# Fitting a nanobody to a PPOX class oxidoreductase

The surface this nanobody covers has two neighbouring parts: a helical stretch rich in aromatic and other greasy side chains, and a patch of strands and loops mixing hydrophobic and charged groups. It belongs to a PPOX class F420-dependent oxidoreductase from Pseudomonadota.

Target: MPEQVTWPFDPATARYVSLATYRRNGQEVRTPVWLAKFDGNYYLFSEGKAGKVKRIRANGRARLAACDLKGRIRSGWLEAQGRIVEEAELIEKVYAALRQKYRWQMKIGDFFSKISRRYHKRAIIELQVIGVA

Starting nanobody: QVQLQESGGGLVQPGGSLRLSCAASGRLGSNYARSWFRQAPGKEREFVATASSTTGAAFYADSVQGRFTVSRDNAKNTVYLQMNSLKPEDTAVYYCAILRIVDFMPFIMYWGQGTQVTVSS

Folding the sequences together gives this model.
Amino acid sequence: MPEQVTWPFDPATARYVSLATYRRNGQEVRTPVWLAKFDGNYYLFSEGKAGKVKRIRANGRARLAACDLKGRIRSGWLEAQGRIVEEAELIEKVYAALRQKYRWQMKIGDFFSKISRRYHKRAIIELQVIGVA
Amino acid sequence: QVQLQESGGGLVQPGGSLRLSCAASGRLGSNYARSWFRQAPGKEREFVATASSTTGAAFYADSVQGRFTVSRDNAKNTVYLQMNSLKPEDTAVYYCAILRIVDFMPFIMYWGQGTQVTVSS
């Protein structure tokens, strides 16, 4: 795994990750996310109408860095290409990976999304790491 | 900055009841929730219960479902954990926590100091 030897952090094990996505004018927006590895790529979920989902649909450009609970950056950046996952079978496997990594936190998140009636309106973002930024 | 103070812990026999309190020093927005966790000796801290700050709907760990109830007193900015039918397995330090819910991802922002609950025959 030559890429992982040179990476500034391991996205599979980092508890929290800052996801940078980009507006049309190039402005960077950083948001803390949960990230899980599956089949060589990295996945997060978000509310489907969230800004990060809109930005990934528009241009797919993303960067990743380890961060703390308050979003403070703790590593250098990885460059990534993002897409919205539409495949139902992949979505199911991604949620399984997230539940394995985040366990009770994921159960709480599911609860809050269900009581807001937005559980089925969540989007999965797939991130393919393409290099070090 | 919000501060949390738990109270109400103690020693109780199996089958007994206790009510824990979690008072918060500041107002919390709708994207925050107060939650209960516990840590038994030699074990990792585990989730017990959480409740929506807006609707009052509550979610419980399987091990306490049906025995524990979360309630609140908005005037006192206090959340309660009513623990009924207590078992020796419920022995732990109980912590209140404030979660910030970002995009349905709960992040633990603050912990209380903890209150000891001991259930022994």

The structures and outcomes here are a model's predictions, unverified by experiment. Numbering runs sequentially along each chain, without an antibody scheme. Each variant changes the binder and is compared with the parent, the best design so far.

## F to W at position 107

Problem: Does this CDR3 change weaken the interaction?

Solution: No, predicted binding is essentially unaffected, and the parent stays. The larger ring keeps phenylalanine's contacts with target Y16, P32, W34 and L69 and adds V33. Other contacts slip, including binder F104 against target F112, perhaps cancelling the gain.

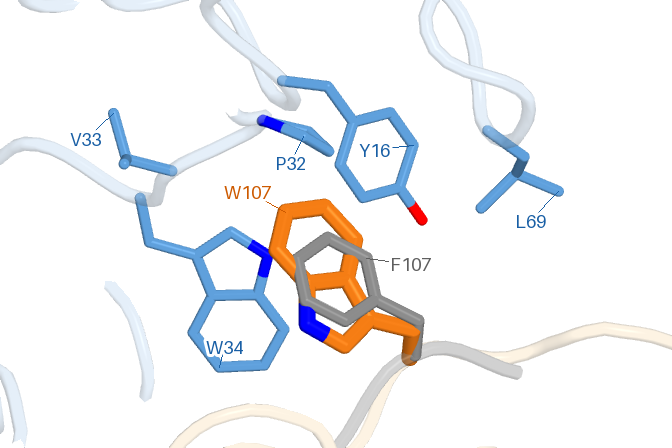
F to W at binder position 107, with the old side chain gray, the new one orange, and target Y16, P32, V33, W34 and L69 blue. In every panel, a dashed line is a polar contact in that particular model; the description keeps to bonds found in a majority of the models.

## F to Y at position 59

Problem: Would dropping this CDR2 variant mean missing a better binder?

Solution: No, it is predicted to bind about the same, so the parent stays. Tyrosine still rests against target K107 and F111 but loses I108, and its added hydroxyl finds no hydrogen bond with the target.

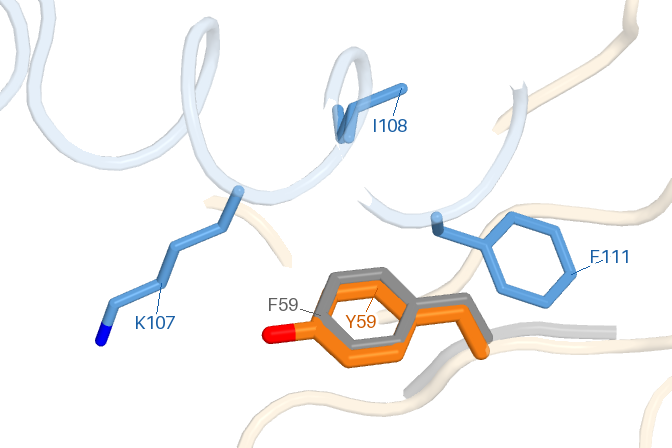
F to Y at binder position 59, beside target K107, I108 and F111.

## L to P at position 99

Problem: Is this CDR3 variant going to bind the target worse?

Solution: Yes, worse in the model, and it is set aside. Leucine touches target I108, whereas proline makes no lasting contact. Binder P106 also loses its backbone hydrogen bond to target Q105, suggesting that proline's constrained backbone disturbs the loop further along.

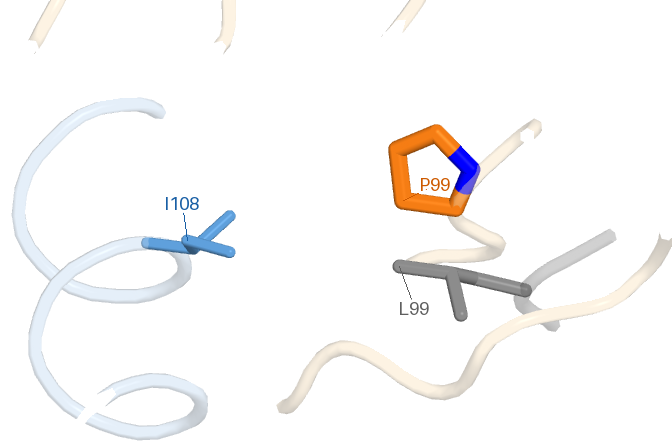
L to P at binder position 99, near target I108.

## A to W at position 33, D to M at 103, M to Y at 105

Problem: Do these changes in CDR1 and CDR3 weaken the interaction?

Solution: Yes, the predicted interaction weakens, and the parent stays. Binder D103 hydrogen-bonds to target S46 and the E47 backbone and forms a salt bridge with K52. Methionine trades all that for a touch on target T31. Binder W33 still meets target F112, while binder Y105 keeps its neighbours and hydrogen-bonds to the target F45 backbone. The lost polar network is a plausible culprit, though not an isolated one.

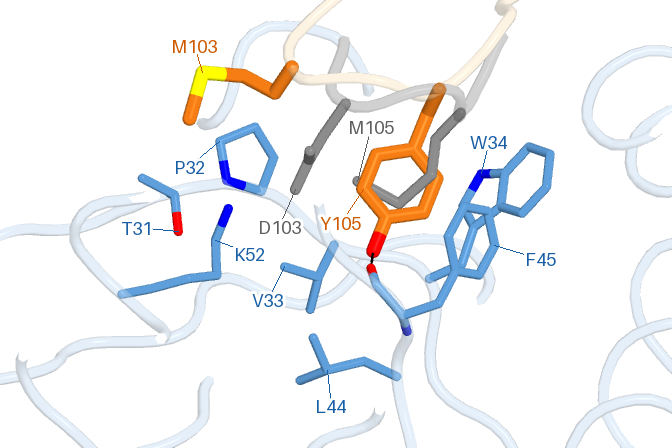
M to Y at binder position 105 and D to M at 103, with target T31, V33, W34, F45 and K52.

## S to G at position 53, A to K at 57, V to P at 102

Problem: Would skipping these CDR2 and CDR3 changes mean missing a better binder?

Solution: No, computed binding is about the same, and none is kept. Binder positions 53 and 102 have no steady target contact before or after, and lysine at 57 meets target I115 just as alanine does.

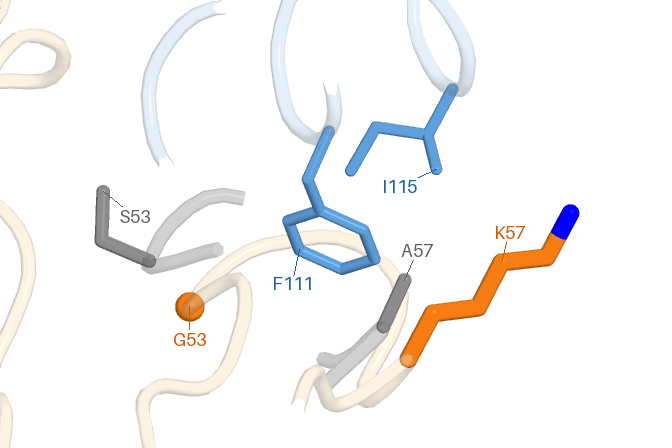
A to K at binder position 57 and S to G at 53, with target F111 and I115.

## S to W at position 53, M to E at 105, I to V at 108

Problem: Is this variant of CDR2 and CDR3 going to bind worse?

Solution: Yes, it is predicted to bind worse, and the parent stays. Binder W53 makes no steady contact, and binder V108 retains target W104. Glutamate at 105 loses target V33 and puts a carboxylate against W34 and F45 without a hydrogen bond. That may be costly, but the changes cannot be separated.

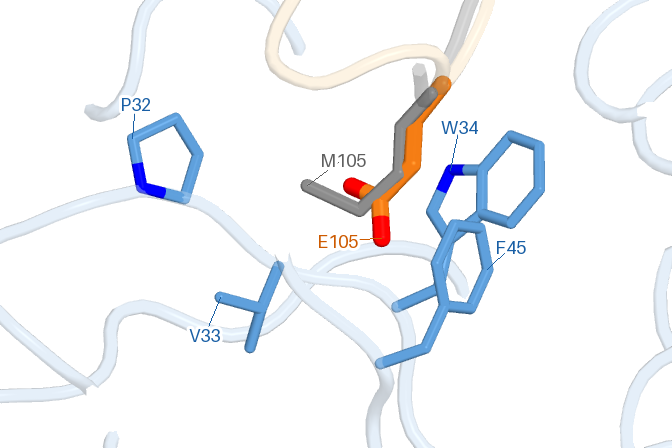
M to E at binder position 105, with target P32, V33, W34 and F45.

## A to L at position 57

Problem: Does this CDR2 change weaken the interaction?

Solution: No, the modelled interaction is essentially unaffected, so the parent stays. Leucine touches target I115, as alanine and lysine do, suggesting that extra length buys little here.

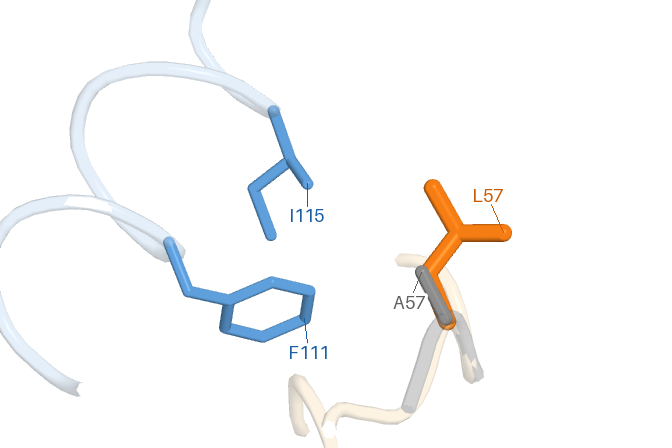
A to L at binder position 57, beside target F111 and I115.

## T to A at position 50, D to L at 103, F to A at 104

Problem: Would dropping these CDR2 and CDR3 changes mean missing a better binder?

Solution: No, drop them; predicted binding declines. Binder A50 loses threonine's contacts with target I108 and F111. Binder L103 touches target E47 and R118 but gives up the hydrogen bonds and salt bridge. Binder F104 sits among target E47, F112, S113, R118 and R122, whereas alanine only grazes W34 and F45. Any of these losses could contribute.

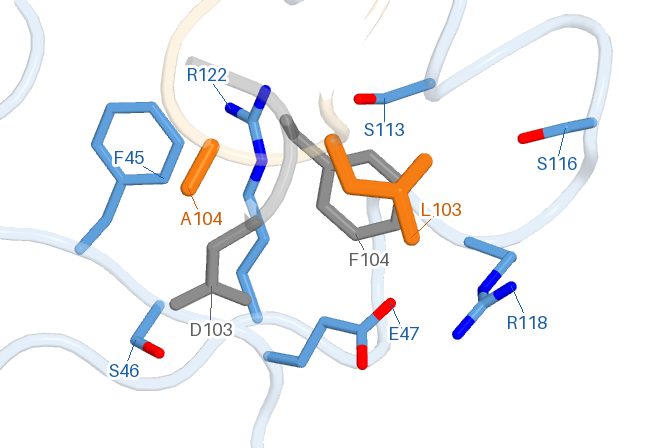
D to L at binder position 103 and F to A at 104, with target F45, S46, E47, S113, R118 and R122.

## F to Y at position 59, M to R at 105, F to Y at 107

Problem: Is this variant of CDR2 and CDR3 going to bind worse?

Solution: No, it is predicted to bind better and becomes the parent. Binder R105 keeps methionine's contacts with target W34 and F45 and hydrogen-bonds to the P32 backbone, despite the like-charged K52 nearby. Binder Y107 gives up target P32 and L69, keeps Y16 and W34, and hydrogen-bonds to W34. Binder Y59 again loses target I108. Since that change alone makes little difference, the CDR3 pair probably matters more, with each side chain combining packing and a polar tip.

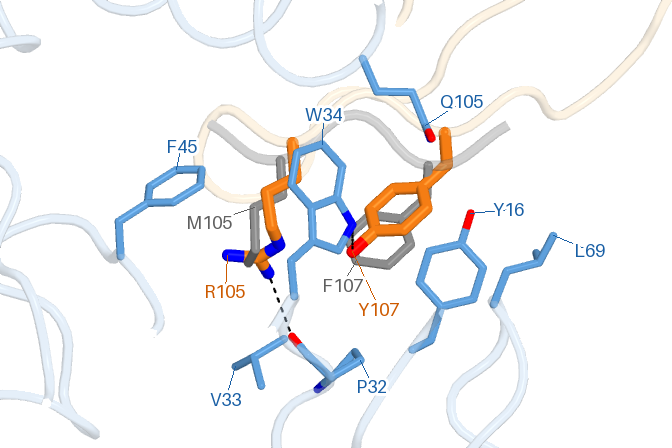
F to Y at binder position 107 and M to R at 105, with target Y16, P32, W34, F45 and L69.

## Y to D at position 59, R to Y at 105, P to R at 106

Problem: Do these CDR2 and CDR3 changes weaken the interaction?

Solution: Yes, the model predicts weaker binding, and the parent stays. Binder D59 gains a salt bridge with target K107, and binder Y105 swaps the hydrogen bond to target P32 for a backbone bond to W34. But binder R106 touches only target L69, abandoning proline's seat against W34, Q105, I108 and G109. Binder D103 also loses target S46, so the loop may have shifted.

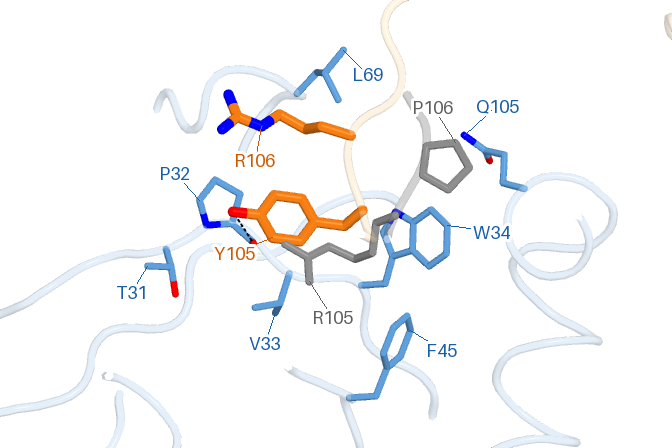
R to Y at binder position 105 and P to R at 106, with target P32, W34, F45, L69 and Q105.

## A to P at position 51, F to M at 104, I to G at 108

Problem: Would passing over these CDR2 and CDR3 changes mean missing a better binder?

Solution: No, predicted binding declines, so they are dropped. Binder position 51 only brushes target F112 either way. Binder M104 loses target F112 but reaches F45, S46, E47 and R122. Glycine at 108 has no side chain to cover target W104, a plausible cost, though the combination leaves the cause uncertain.

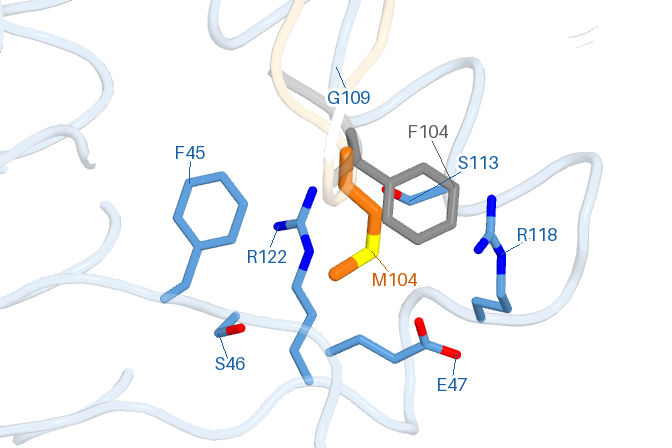
F to M at binder position 104, with target F45, S46, E47, S113, R118 and R122.

## A to E at position 58, F to K at 104, Y to F at 107

Problem: Is this variant of CDR2 and CDR3 going to bind worse?

Solution: Yes, far worse in the model, and the parent stays. Binder position 58 still only skims target F111. Binder K104 forms a salt bridge with target E47 but loses F112 and R118. Binder F107 gains target P32 and V33 but cannot hydrogen-bond to W34, and binder R105 loses its bond to target P32. Lost hydrogen bonds and a charge at a formerly hydrophobic position may compound each other.

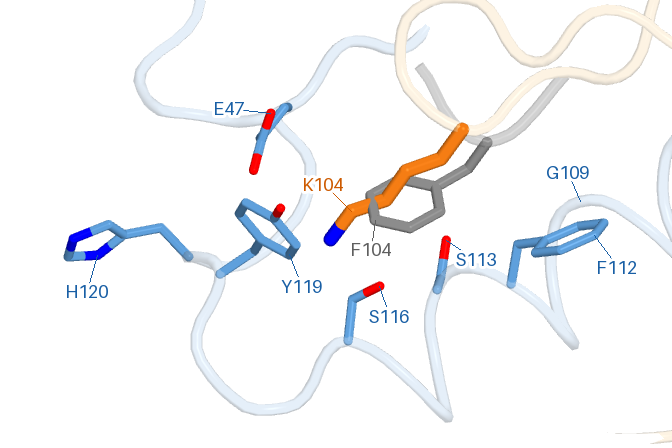
F to K at binder position 104, with target E47, F112 and S113.

## R to W at position 105

Problem: Does this CDR3 change weaken the interaction?

Solution: Yes, the predicted interaction weakens, and the parent stays. Tryptophan keeps target W34 and F45 and reaches L98, Y102, Q105 and M106, but loses the P32 hydrogen bond. Next door, binder P106 loses target W34 and its backbone bond to Q105. The bulky ring seems to gain contacts at its neighbour's expense.

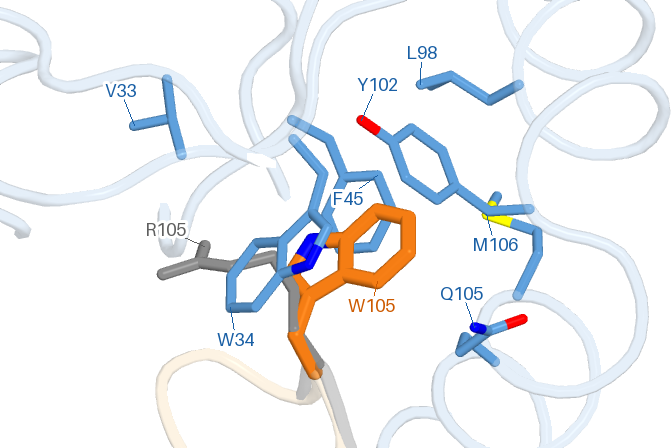
R to W at binder position 105, with target W34, F45, L98, Y102, Q105 and M106.

## I to D at position 108

Problem: Would dropping this CDR3 variant mean missing a better binder?

Solution: No, drop it; computed binding declines. Aspartate hydrogen-bonds to target Y16 but gives up isoleucine's contact with target W104. Hydrophobic cover for that ring appears to be worth more than the new bond.

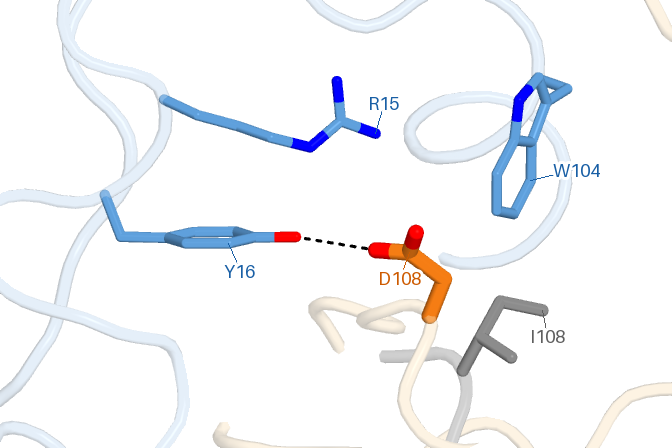
I to D at binder position 108, with target R15, Y16 and W104.

## S to H at position 52

Problem: Is this CDR2 variant going to bind worse?

Solution: No, better by prediction, and it becomes the parent. Serine hardly reaches target F112 and I115, while histidine settles against F112, plausibly because its ring fills the gap. Binder Y59 also regains target I108, and binder L99 switches from target I108 to W104.

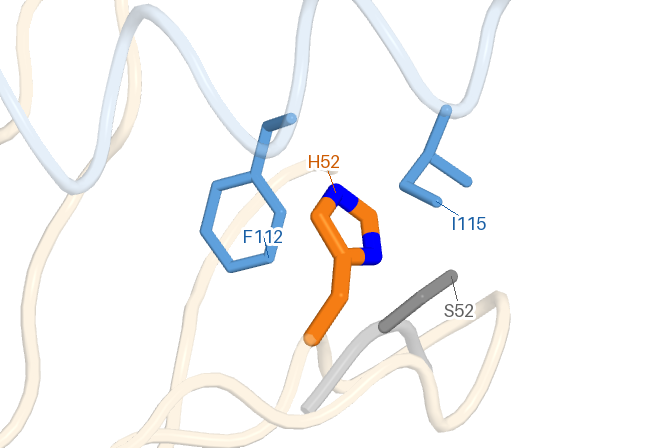
S to H at binder position 52, beside target F112 and I115.

## F to L at position 104, I to V at 108, M to L at 109

Problem: Do these CDR3 changes weaken the interaction?

Solution: No, the predicted interaction tightens, and all are kept. Binder L104 holds target E47 and R118, gains R122, and releases F112 and S113. Binder V108 still covers target W104, and position 109 has no steady contact either way. Binder T50 gains target F112, and binder P106 gains target G109. The fit may be subtly better, but these contacts do not clearly explain the gain.

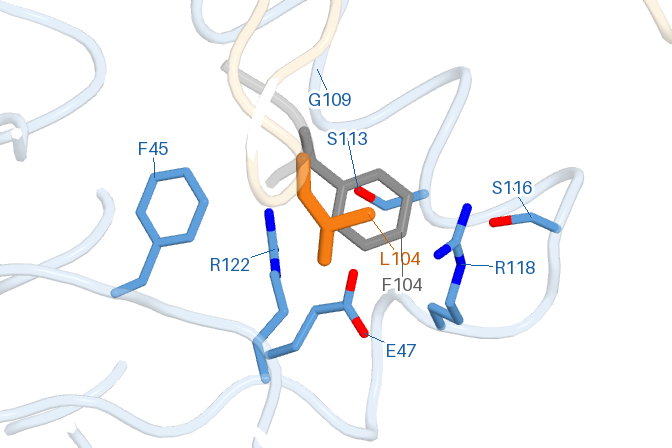
F to L at binder position 104, with target E47, S113, R118 and R122.

## The resulting design

That last variant is the overall best, predicted to bind far better than the start, with a confidently modelled interface. It carries H52, Y59, L104, R105, Y107, V108 and L109.

Final nanobody: QVQLQESGGGLVQPGGSLRLSCAASGRLGSNYARSWFRQAPGKEREFVATAHSTTGAAYYADSVQGRFTVSRDNAKNTVYLQMNSLKPEDTAVYYCAILRIVDLRPYVLYWGQGTQVTVSS

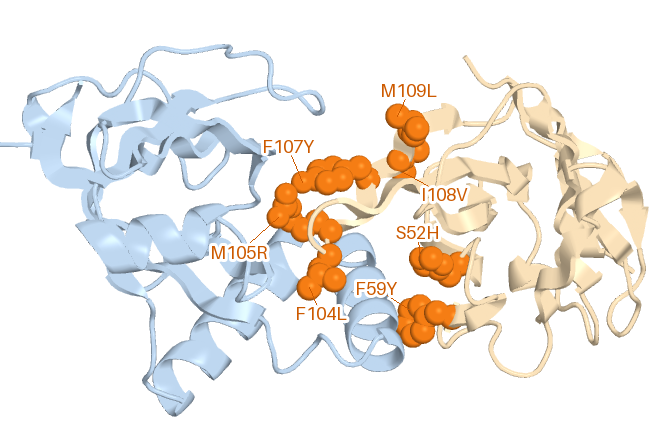
The final complex, with the target pale blue, the binder pale orange, and side chains that differ from the start as orange spheres.

## What this target wants

On the helical face, the predictions favor hydrophobic and aromatic cover. Binder F37, F47, L99 and an isoleucine or valine at 108 surround target W104. Binder A33, T50, H52 and I101 meet target F112, with histidine preferred over serine at 52. Either phenylalanine or tyrosine suits binder position 59, and position 57 tolerates varied side chains.

Toward the strands and loops, they favor packing combined with hydrogen bonds: binder D103 for target S46, K52 and the E47 backbone, binder R105 for the target P32 backbone, and binder Y107 for target W34. Binder P106 bridges to the helical face, and leucine at 104 features in the best design. Support for these choices comes largely from combined changes.

The predictions argue against proline at binder position 99, tryptophan at 105 and aspartate at 108. Less directly, they discourage replacing binder D103 or P106, alanine or lysine at 104, and glycine at 108. A new salt bridge or a broader set of contacts is no guarantee of better predicted binding when existing packing and hydrogen bonds are lost along the way.